A nanobody against a FeoA-like domain

The target is the ferrous iron transporter FeoA-like domain-containing protein of Corynebacterium flavescens.

Target sequence: MSFLRRAASGDTPAQPLLSLFSIPVGHSCVLQHVGEEFLSRPMRQRMAELGLRAGTHIAICQKTAGGGRVLRIGNTRYAVDKDTSKQLMVAAGEN

Starting nanobody, numbered sequentially along the chain: QVQLVESGGGLVQAGGSLTLSCVASGRTSSTNLNGWFRQAPGKEREFVAAIDTRDGVTNYADSVKGRFTISRDDAKNTVYLQMNSLKPEETAVYYCAALTFSYEGGIIKIHTYWGQGTQVTVSS

Computed backbone of the complex, before any changes:
Amino acid sequence: MSFLRRAASGDTPAQPLLSLFSIPVGHSCVLQHVGEEFLSRPMRQRMAELGLRAGTHIAICQKTAGGGRVLRIGNTRYAVDKDTSKQLMVAAGEN
Amino acid sequence: QVQLVESGGGLVQAGGSLTLSCVASGRTSSTNLNGWFRQAPGKEREFVAAIDTRDGVTNYADSVKGRFTISRDDAKNTVYLQMNSLKPEETAVYYCAALTFSYEGGIIKIHTYWGQGTQVTVSS
């Protein structure tokens, strides 16, 4: 998974876009983008139809076998595989 | 539980054509999209083409529009990529993908299956 590169500074960098894969179980995040490469474009359209769109608040409920995640969005649960979880770009939203 | 096997890769001269095939087996009824991706040495995997299994709508990367055609034979569970007017920079391993959506145990499951890849080499 790659992050957008930034110019180096002498202080802590600003909060970057993270992959959902990096968000710990029990924490929340806000979906910003499904990955920028066309690898995710078909998933982006279908996921939006199912309620996974920019601005969606996502809670990470558990890890699955194979490295995937179970997510909660409102009253709906989703199981996404490892590859999909790496392509969901989020901002940390834990309050 | 979808297995994908690509074939049809090989060596071709610039300007030439190849057809890639991807045979799907297993629980293919939950597949919503089929796609082709490619990865050149030292580069990230990139999208090439996709086809929606329900309505047949296709999408292409800008770099291949007008030269590549994705299609699907539902009876054979096979996805094709016709590649025409190939360029040397299109040398890559080409991967078939299947995006599945299913409802299992009260959870919406979203999973992408990948083939092992087939090498395409375009000589100048």
């Amino acid at each position: 998974m790659s992050f957008l590169r930034r110019a180096a500074s002498g202080d802590t960098p600003a909060q970057p876009l993270l992959s959902l894969f990096s968000i710990p179980v029990g924490h929340s995040c806000v979906l910003q983008h499904v990955g920028e490469e066309f690898l995710s474009r078909p998933m982006r359209q279908r996921m939006a139809e199912l309620g996974l769109r920019a601005g969606t608040h996502i809670a990470i409920c558990q890890k699955t076998a194979g490295g995937g995640r179970v997510l909660r969005i409102g009253n709906t649960r989703y199981a996404v595989d490892k590859d999909t979880s790496k392509q969901l770009m989020v901002a940390a939203g834990e309050n | 539980q979808v297995q994908l096997v690509e074939s049809g890769g090989g060596l071709v001269q610039a300007g030439g054509s190849l057809t890639l095939s991807c045979v799907a087996s297993g629980r293919t009824s939950s597949t919503n999209l089929n796609g082709w991706f490619r990865q050149a040495p030292g580069k990230e995997r990139e999208f090439v083409a996709a086809i929606d299994t329900r309505d047949g709508v296709t999408n292409y990367a800008d770099s291949v529009k007008g030269r590549f055609t994705i299609s699907r034979d539902d009876a054979k569970n096979t996805v094709y990529l016709q590649m025409n007017s190939l360029k040397p920079e299109e040398t890559a391993v080409y991967y078939c993908a299947a995006l599945t959506f299913s409802y299992e145990g009260g959870i919406i499951k979203i999973h992408t299956y990948w083939g092992q890849g087939t090498q395409v080499t375009v000589s100048s």

All structures and outcomes here are computed from models of the interface, not measured.

The first step puts glycine in place of the binder's Leu33 and lysine in place of Ile110. Leu33 touches target Pro42, while Ile110, in CDR3, rests on target Met47 and Val80 and forms backbone hydrogen bonds with Ala79 and Asp81. Introducing these mutations sharply lowers predicted affinity. No reliable binding pose emerges, plausibly because lysine brings charge into a nonpolar site, although glycine may share the blame.

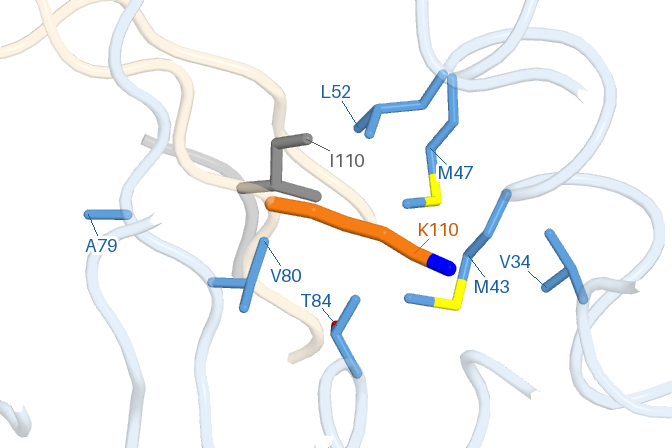
Lysine (orange) in place of Ile110 (gray), overlaid on the earlier pose, with target Met47, Ala79 and Val80 (blue). Only one of the repeated predictions is pictured each time, with dashes for its possible hydrogen bonds; the text goes by what most predictions agree on, which may be fewer bonds.

Again from the starting design, proline goes in place of Leu99, which touches target Met43, and valine in place of Ile107, which lies along target Arg77 to Ala79. The pair seems not to matter for predicted binding and is dropped. In a shifted pose, both residues keep those contacts and Pro99 adds target Phe38, suggesting that smaller nonpolar side chains can serve here.

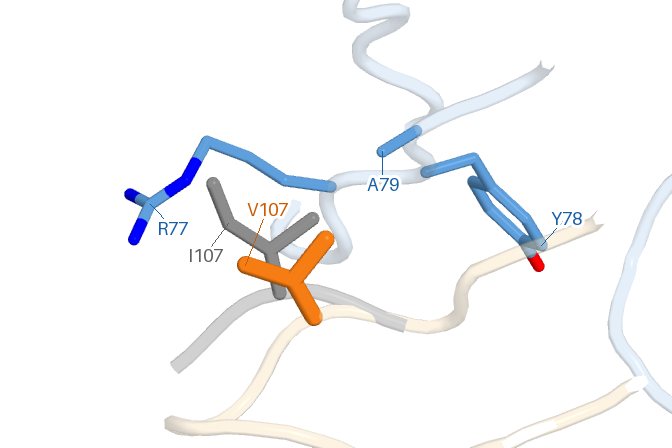
Valine in place of Ile107, beside target Arg77, Tyr78 and Ala79.

In CDR2, glycine goes in place of Ala50, which has no steady partner, and tyrosine in place of Arg54, which sits near the like-charged target Arg46. Once these mutations are made, the binder is expected to grip far more loosely than the starting design. The model cannot place it confidently, so contacts offer no explanation.

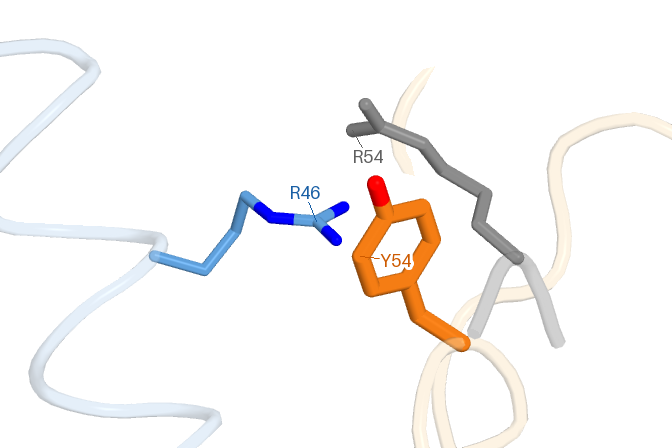
Tyrosine in place of Arg54, with target Arg46.

Next come lysine in place of that same Arg54 and tyrosine in place of Lys109, which grazes target Ala79. Their effect is to leave predicted affinity about unchanged, and the starting design stands. The pose shifts: Lys54 has no steady partner, Tyr109 rests on target Ala79, and binder Phe101 leaves target Arg46. Gains and losses may cancel.

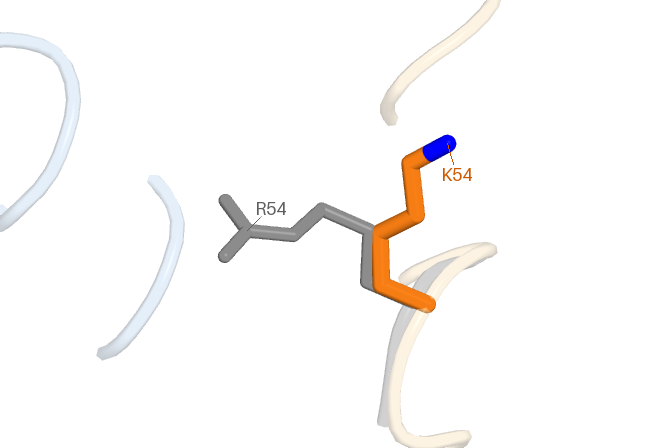
Lysine in place of Arg54, with the old binder overlaid on the new pose.

The following step puts aspartate in place of Thr31 in CDR1, with tyrosine in place of Asp52 and isoleucine in place of Val57 in CDR2. None of the old residues steadily touches the target. With these mutations, predicted affinity climbs, giving a new best design so far. Asp31 forms a salt bridge with target Arg46, Tyr52 brushes target Pro42 and Met43, and Ile57 stays free. The charge pairing is a likely contributor, though no mutation is tested alone.

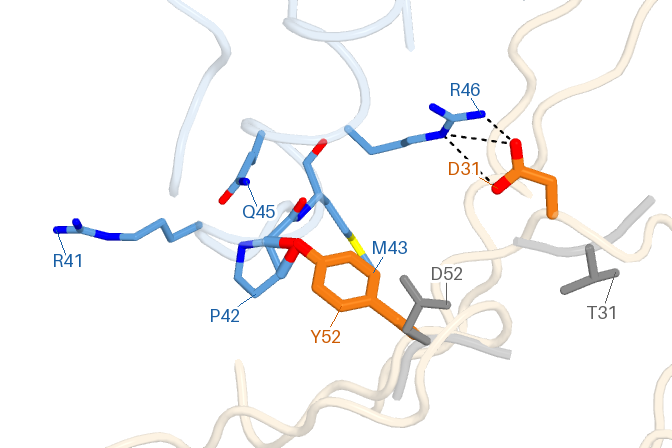
Tyrosine in place of Asp52 and aspartate in place of Thr31, with target Pro42, Met43 and Arg46.

On that design, phenylalanine goes in place of the lightly touching Tyr52, and glutamate in place of Phe101, which covers Arg46, Met47 and Leu50 on a target helix. Introducing them lowers predicted affinity, and neither is kept. Phe52 meets target Pro42 and Arg46. Glu101 pairs with target Arg46 and retains Leu50 but loses Met47, while binder Asp31 loses its salt bridge. Nonpolar contact is apparently spent merely to exchange one bridge for another.

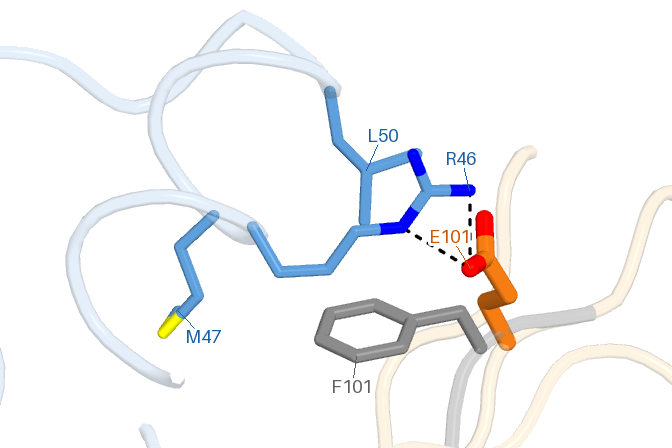
Glutamate in place of Phe101, with target Arg46, Met47 and Leu50.

In CDR3, isoleucine goes in place of Tyr103, which has no steady contact, and asparagine in place of His111, which leans on target Asp81. The pair seems to help predicted binding and is carried forward. Ile103 remains free and Asn111 still touches target Asp81, but binder Ile110 gains a backbone hydrogen bond to target Thr84, and binder Thr112 reaches target Asp83. The benefit may come indirectly, from better seating of the loop.

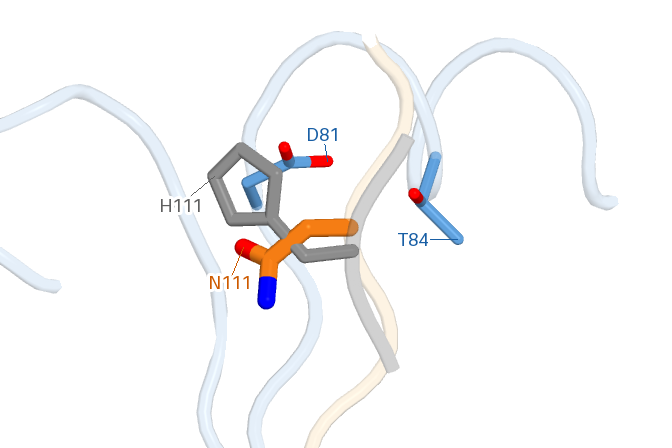
Asparagine in place of His111, with target Asp81 and Thr84.

Valine now goes in place of Asn59, which touches target Ser40, and lysine in place of Thr112, which hydrogen-bonds to target Asp81, Thr84 and Gln87. Once both are made, the binder is predicted to hold more loosely than the best design so far. The pose shifts, with Val59 on target Pro42 and Lys112 bridging to target Glu36. The new salt bridge apparently fails to repay the lost hydrogen bonds and packing.

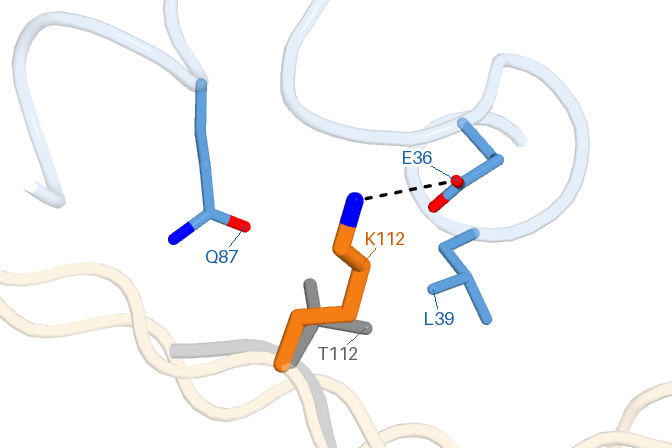
Lysine in place of Thr112, with the old binder overlaid on the new pose beside target Glu36, Leu39 and Gln87.

Another step puts leucine in place of Phe101, on the target helix, and proline in place of Ile108, which touches target Leu50 and Tyr78 and pairs with the backbone of Arg77 and Ala79. The result is lower predicted affinity. Leu101 misses target Met47, and Pro108 loses target Leu50 and the bond to Arg77. Proline has no amide hydrogen to donate, which probably weakens the strand pairing.

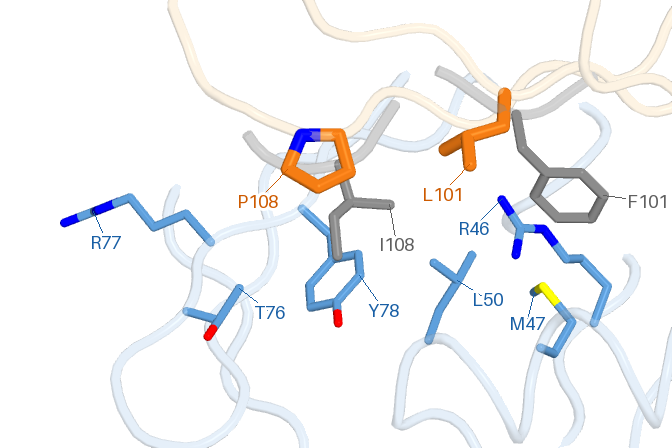
Proline in place of Ile108 and leucine in place of Phe101, with target Met47, Leu50, Arg77 and Tyr78.

Returning to the best design so far, leucine goes in place of Tyr52, which by now hydrogen-bonds to target Arg46, and lysine in place of Ile107, which rests on target Arg77 and Tyr78. Where these are made, predicted affinity falls steeply. Leu52 only grazes target Pro42, and Lys107 lies against target Arg77 without reaching Tyr78. Lost contacts and repulsion between positive charges may both contribute.

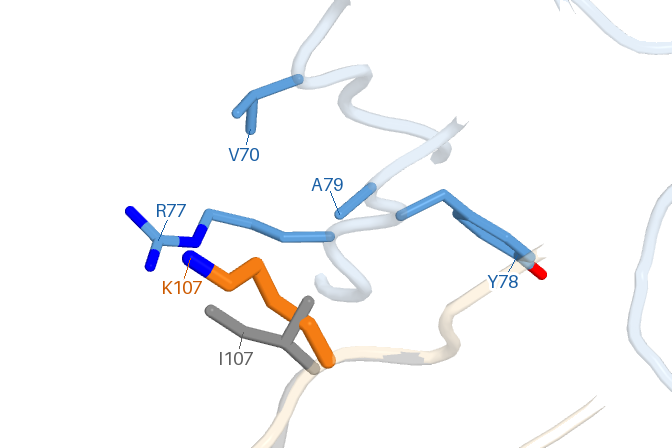
Lysine in place of Ile107, with target Arg77, Tyr78 and Ala79.

Leucine then goes in place of Arg54, near target Arg46, aspartate in place of Asn111, against target Asp81, and serine in place of Thr112, bonded to target Asp81, Thr84 and Gln87. Introducing all three lowers predicted affinity, so they are dropped. Leu54 removes a like-charge pairing, but Asp111 creates another with target Asp81. Ser112 bonds to that aspartate while losing target Thr84 and Gln87. These costs seem to outweigh any relief.

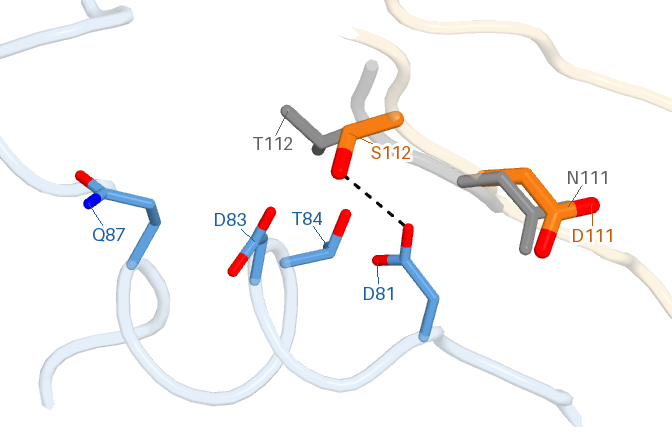
Serine in place of Thr112 and aspartate in place of Asn111, with target Asp81, Asp83, Thr84 and Gln87.

Next, tryptophan goes in place of Asn59, beside target Ser40, and lysine in place of Ile110, nestled among target Met47, Val80 and Thr84. The pair seems to hurt predicted binding severely. No dependable pose is found. Burying a charge at position 110 is again a plausible cause, though the bulky tryptophan could also interfere.

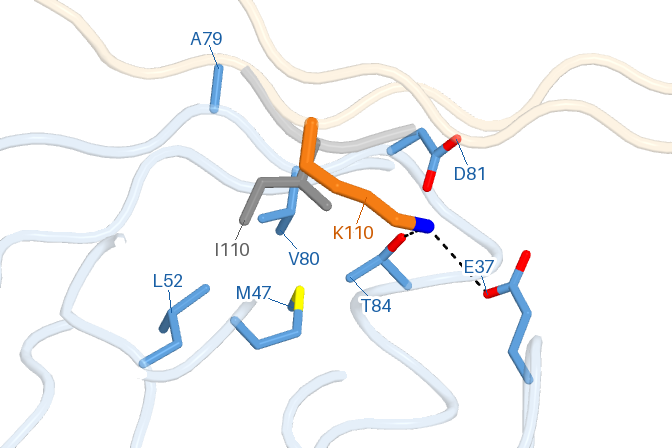
Lysine in place of Ile110, with target Met47, Val80 and Thr84.

A different pair puts glutamine in place of Asp31, the salt-bridge partner of target Arg46, and leucine in place of Asn59, beside target Ser40. Once these are made, the expected grip is far looser than that of the best design so far. The binder's placement becomes uncertain. Neutral glutamine cannot form the salt bridge, and leucine may suit the polar serine poorly, but the effects cannot be separated.

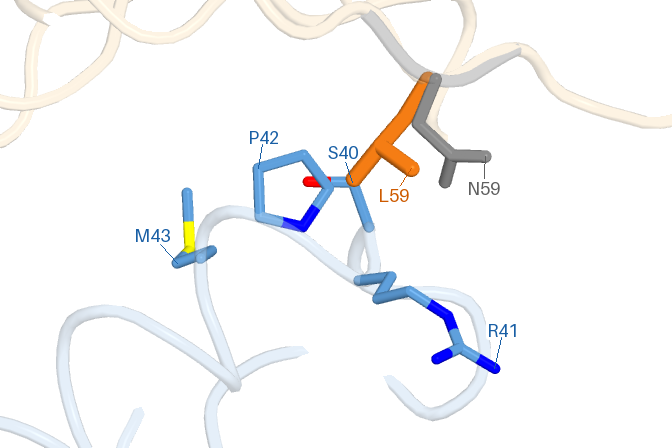
Leucine in place of Asn59, overlaid on the earlier pose, with target Ser40, Arg41, Pro42 and Met43.

Glycine now goes in place of Asn59, still beside target Ser40, and proline in place of Ile110, whose backbone pairs with target Ala79 and Asp81. What they do is greatly lower predicted affinity, and both are discarded. Again no trustworthy pose appears. Proline probably interrupts the backbone pairing, while glycine may loosen CDR2.

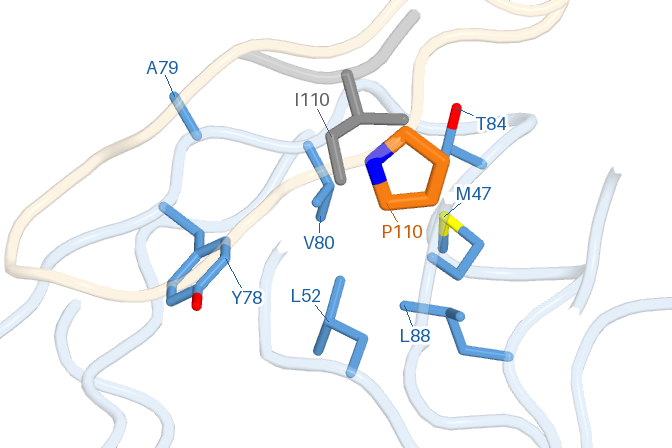
Proline in place of Ile110, overlaid on the earlier pose, with target Met47, Ala79, Val80 and Thr84.

Within CDR3, tyrosine goes in place of Ile108, isoleucine in place of Asn111 and arginine in place of Thr112. The old residues touch target Leu50 and the stretch from Arg77 to Gln87. Where these mutations are made, predicted affinity is roughly preserved, and they are not adopted. Tyr108 keeps the backbone pairing and adds target Thr76, Ile111 still touches target Asp81, and Arg112 trades bonds to target Thr84 and Gln87 for a salt bridge with Glu37. The new contacts may offset those lost here and along the target helix.

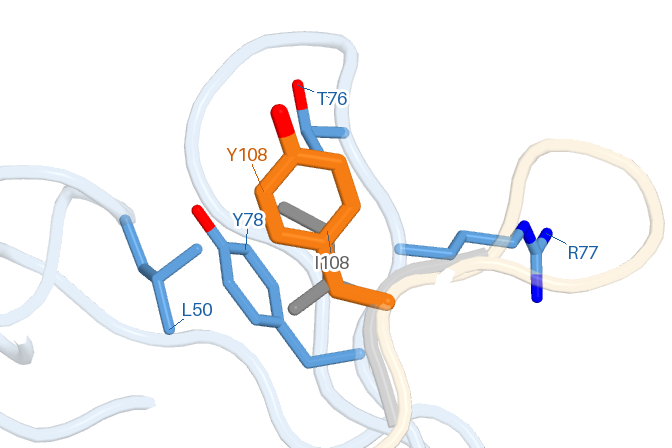
Tyrosine in place of Ile108, with target Leu50, Thr76, Arg77 and Tyr78.

Phenylalanine then goes in place of Leu99, which touches target Met43, and isoleucine in place of Phe101, which covers target Arg46, Met47 and Leu50. Introducing the pair raises predicted affinity, and both are kept. Phe99 reaches target Phe38, Leu39, Met43, Met47 and Thr84, while Ile101 touches target Met43 and Leu50. Binder Ile110 gives up target Met47. The ring seems to fill this largely nonpolar surface better from position 99, perhaps helped by its smaller neighbor.

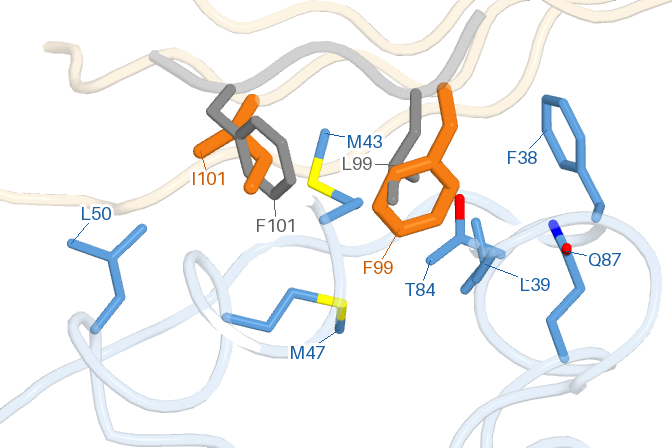
Phenylalanine in place of Leu99 and isoleucine in place of Phe101, with target Phe38, Leu39, Met43, Met47 and Leu50.

This last design is the best overall and is predicted to bind far better than the start. It carries the new residues Asp31, Tyr52, Ile57, Phe99, Ile101, Ile103 and Asn111.

Final sequence: QVQLVESGGGLVQAGGSLTLSCVASGRTSSDNLNGWFRQAPGKEREFVAAIYTRDGITNYADSVKGRFTISRDDAKNTVYLQMNSLKPEETAVYYCAAFTISIEGGIIKINTYWGQGTQVTVSS

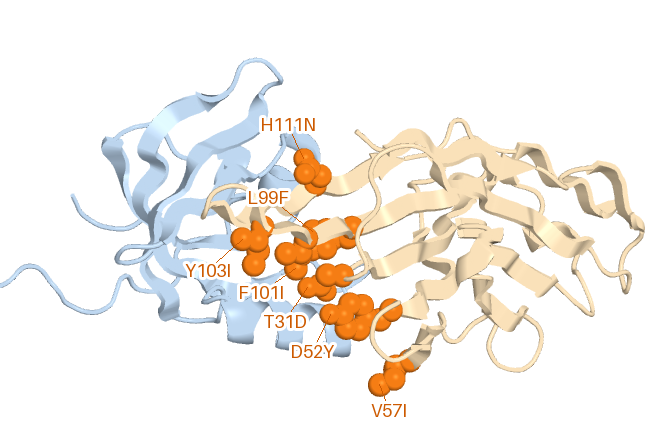
The final complex, with the target pale blue, the binder pale orange and the changed side chains as orange spheres.

Against this target, the predictions favor a CDR3 whose backbone at positions 108 and 110 pairs with target Arg77, Ala79 and Asp81, with hydrophobic side chains at binder positions 107, 108 and 110. They favor an aromatic ring at 99 together with an aliphatic residue at 101, covering the target's nonpolar surface from Phe38 to Leu50. Polar contacts border this core: binder Asp31 and Tyr52 meet target Arg46, an uncharged residue at 111 lies beside target Asp81, and binder Thr112 bonds to target Thr84 and Gln87.

The predictions disfavor proline at binder positions 108 or 110, lysine at 107 or 110, and acids at 101 or 111. Every variant that replaces binder Asn59 also fares worse. Because the mutations always come in groups, each of these preferences remains an inference.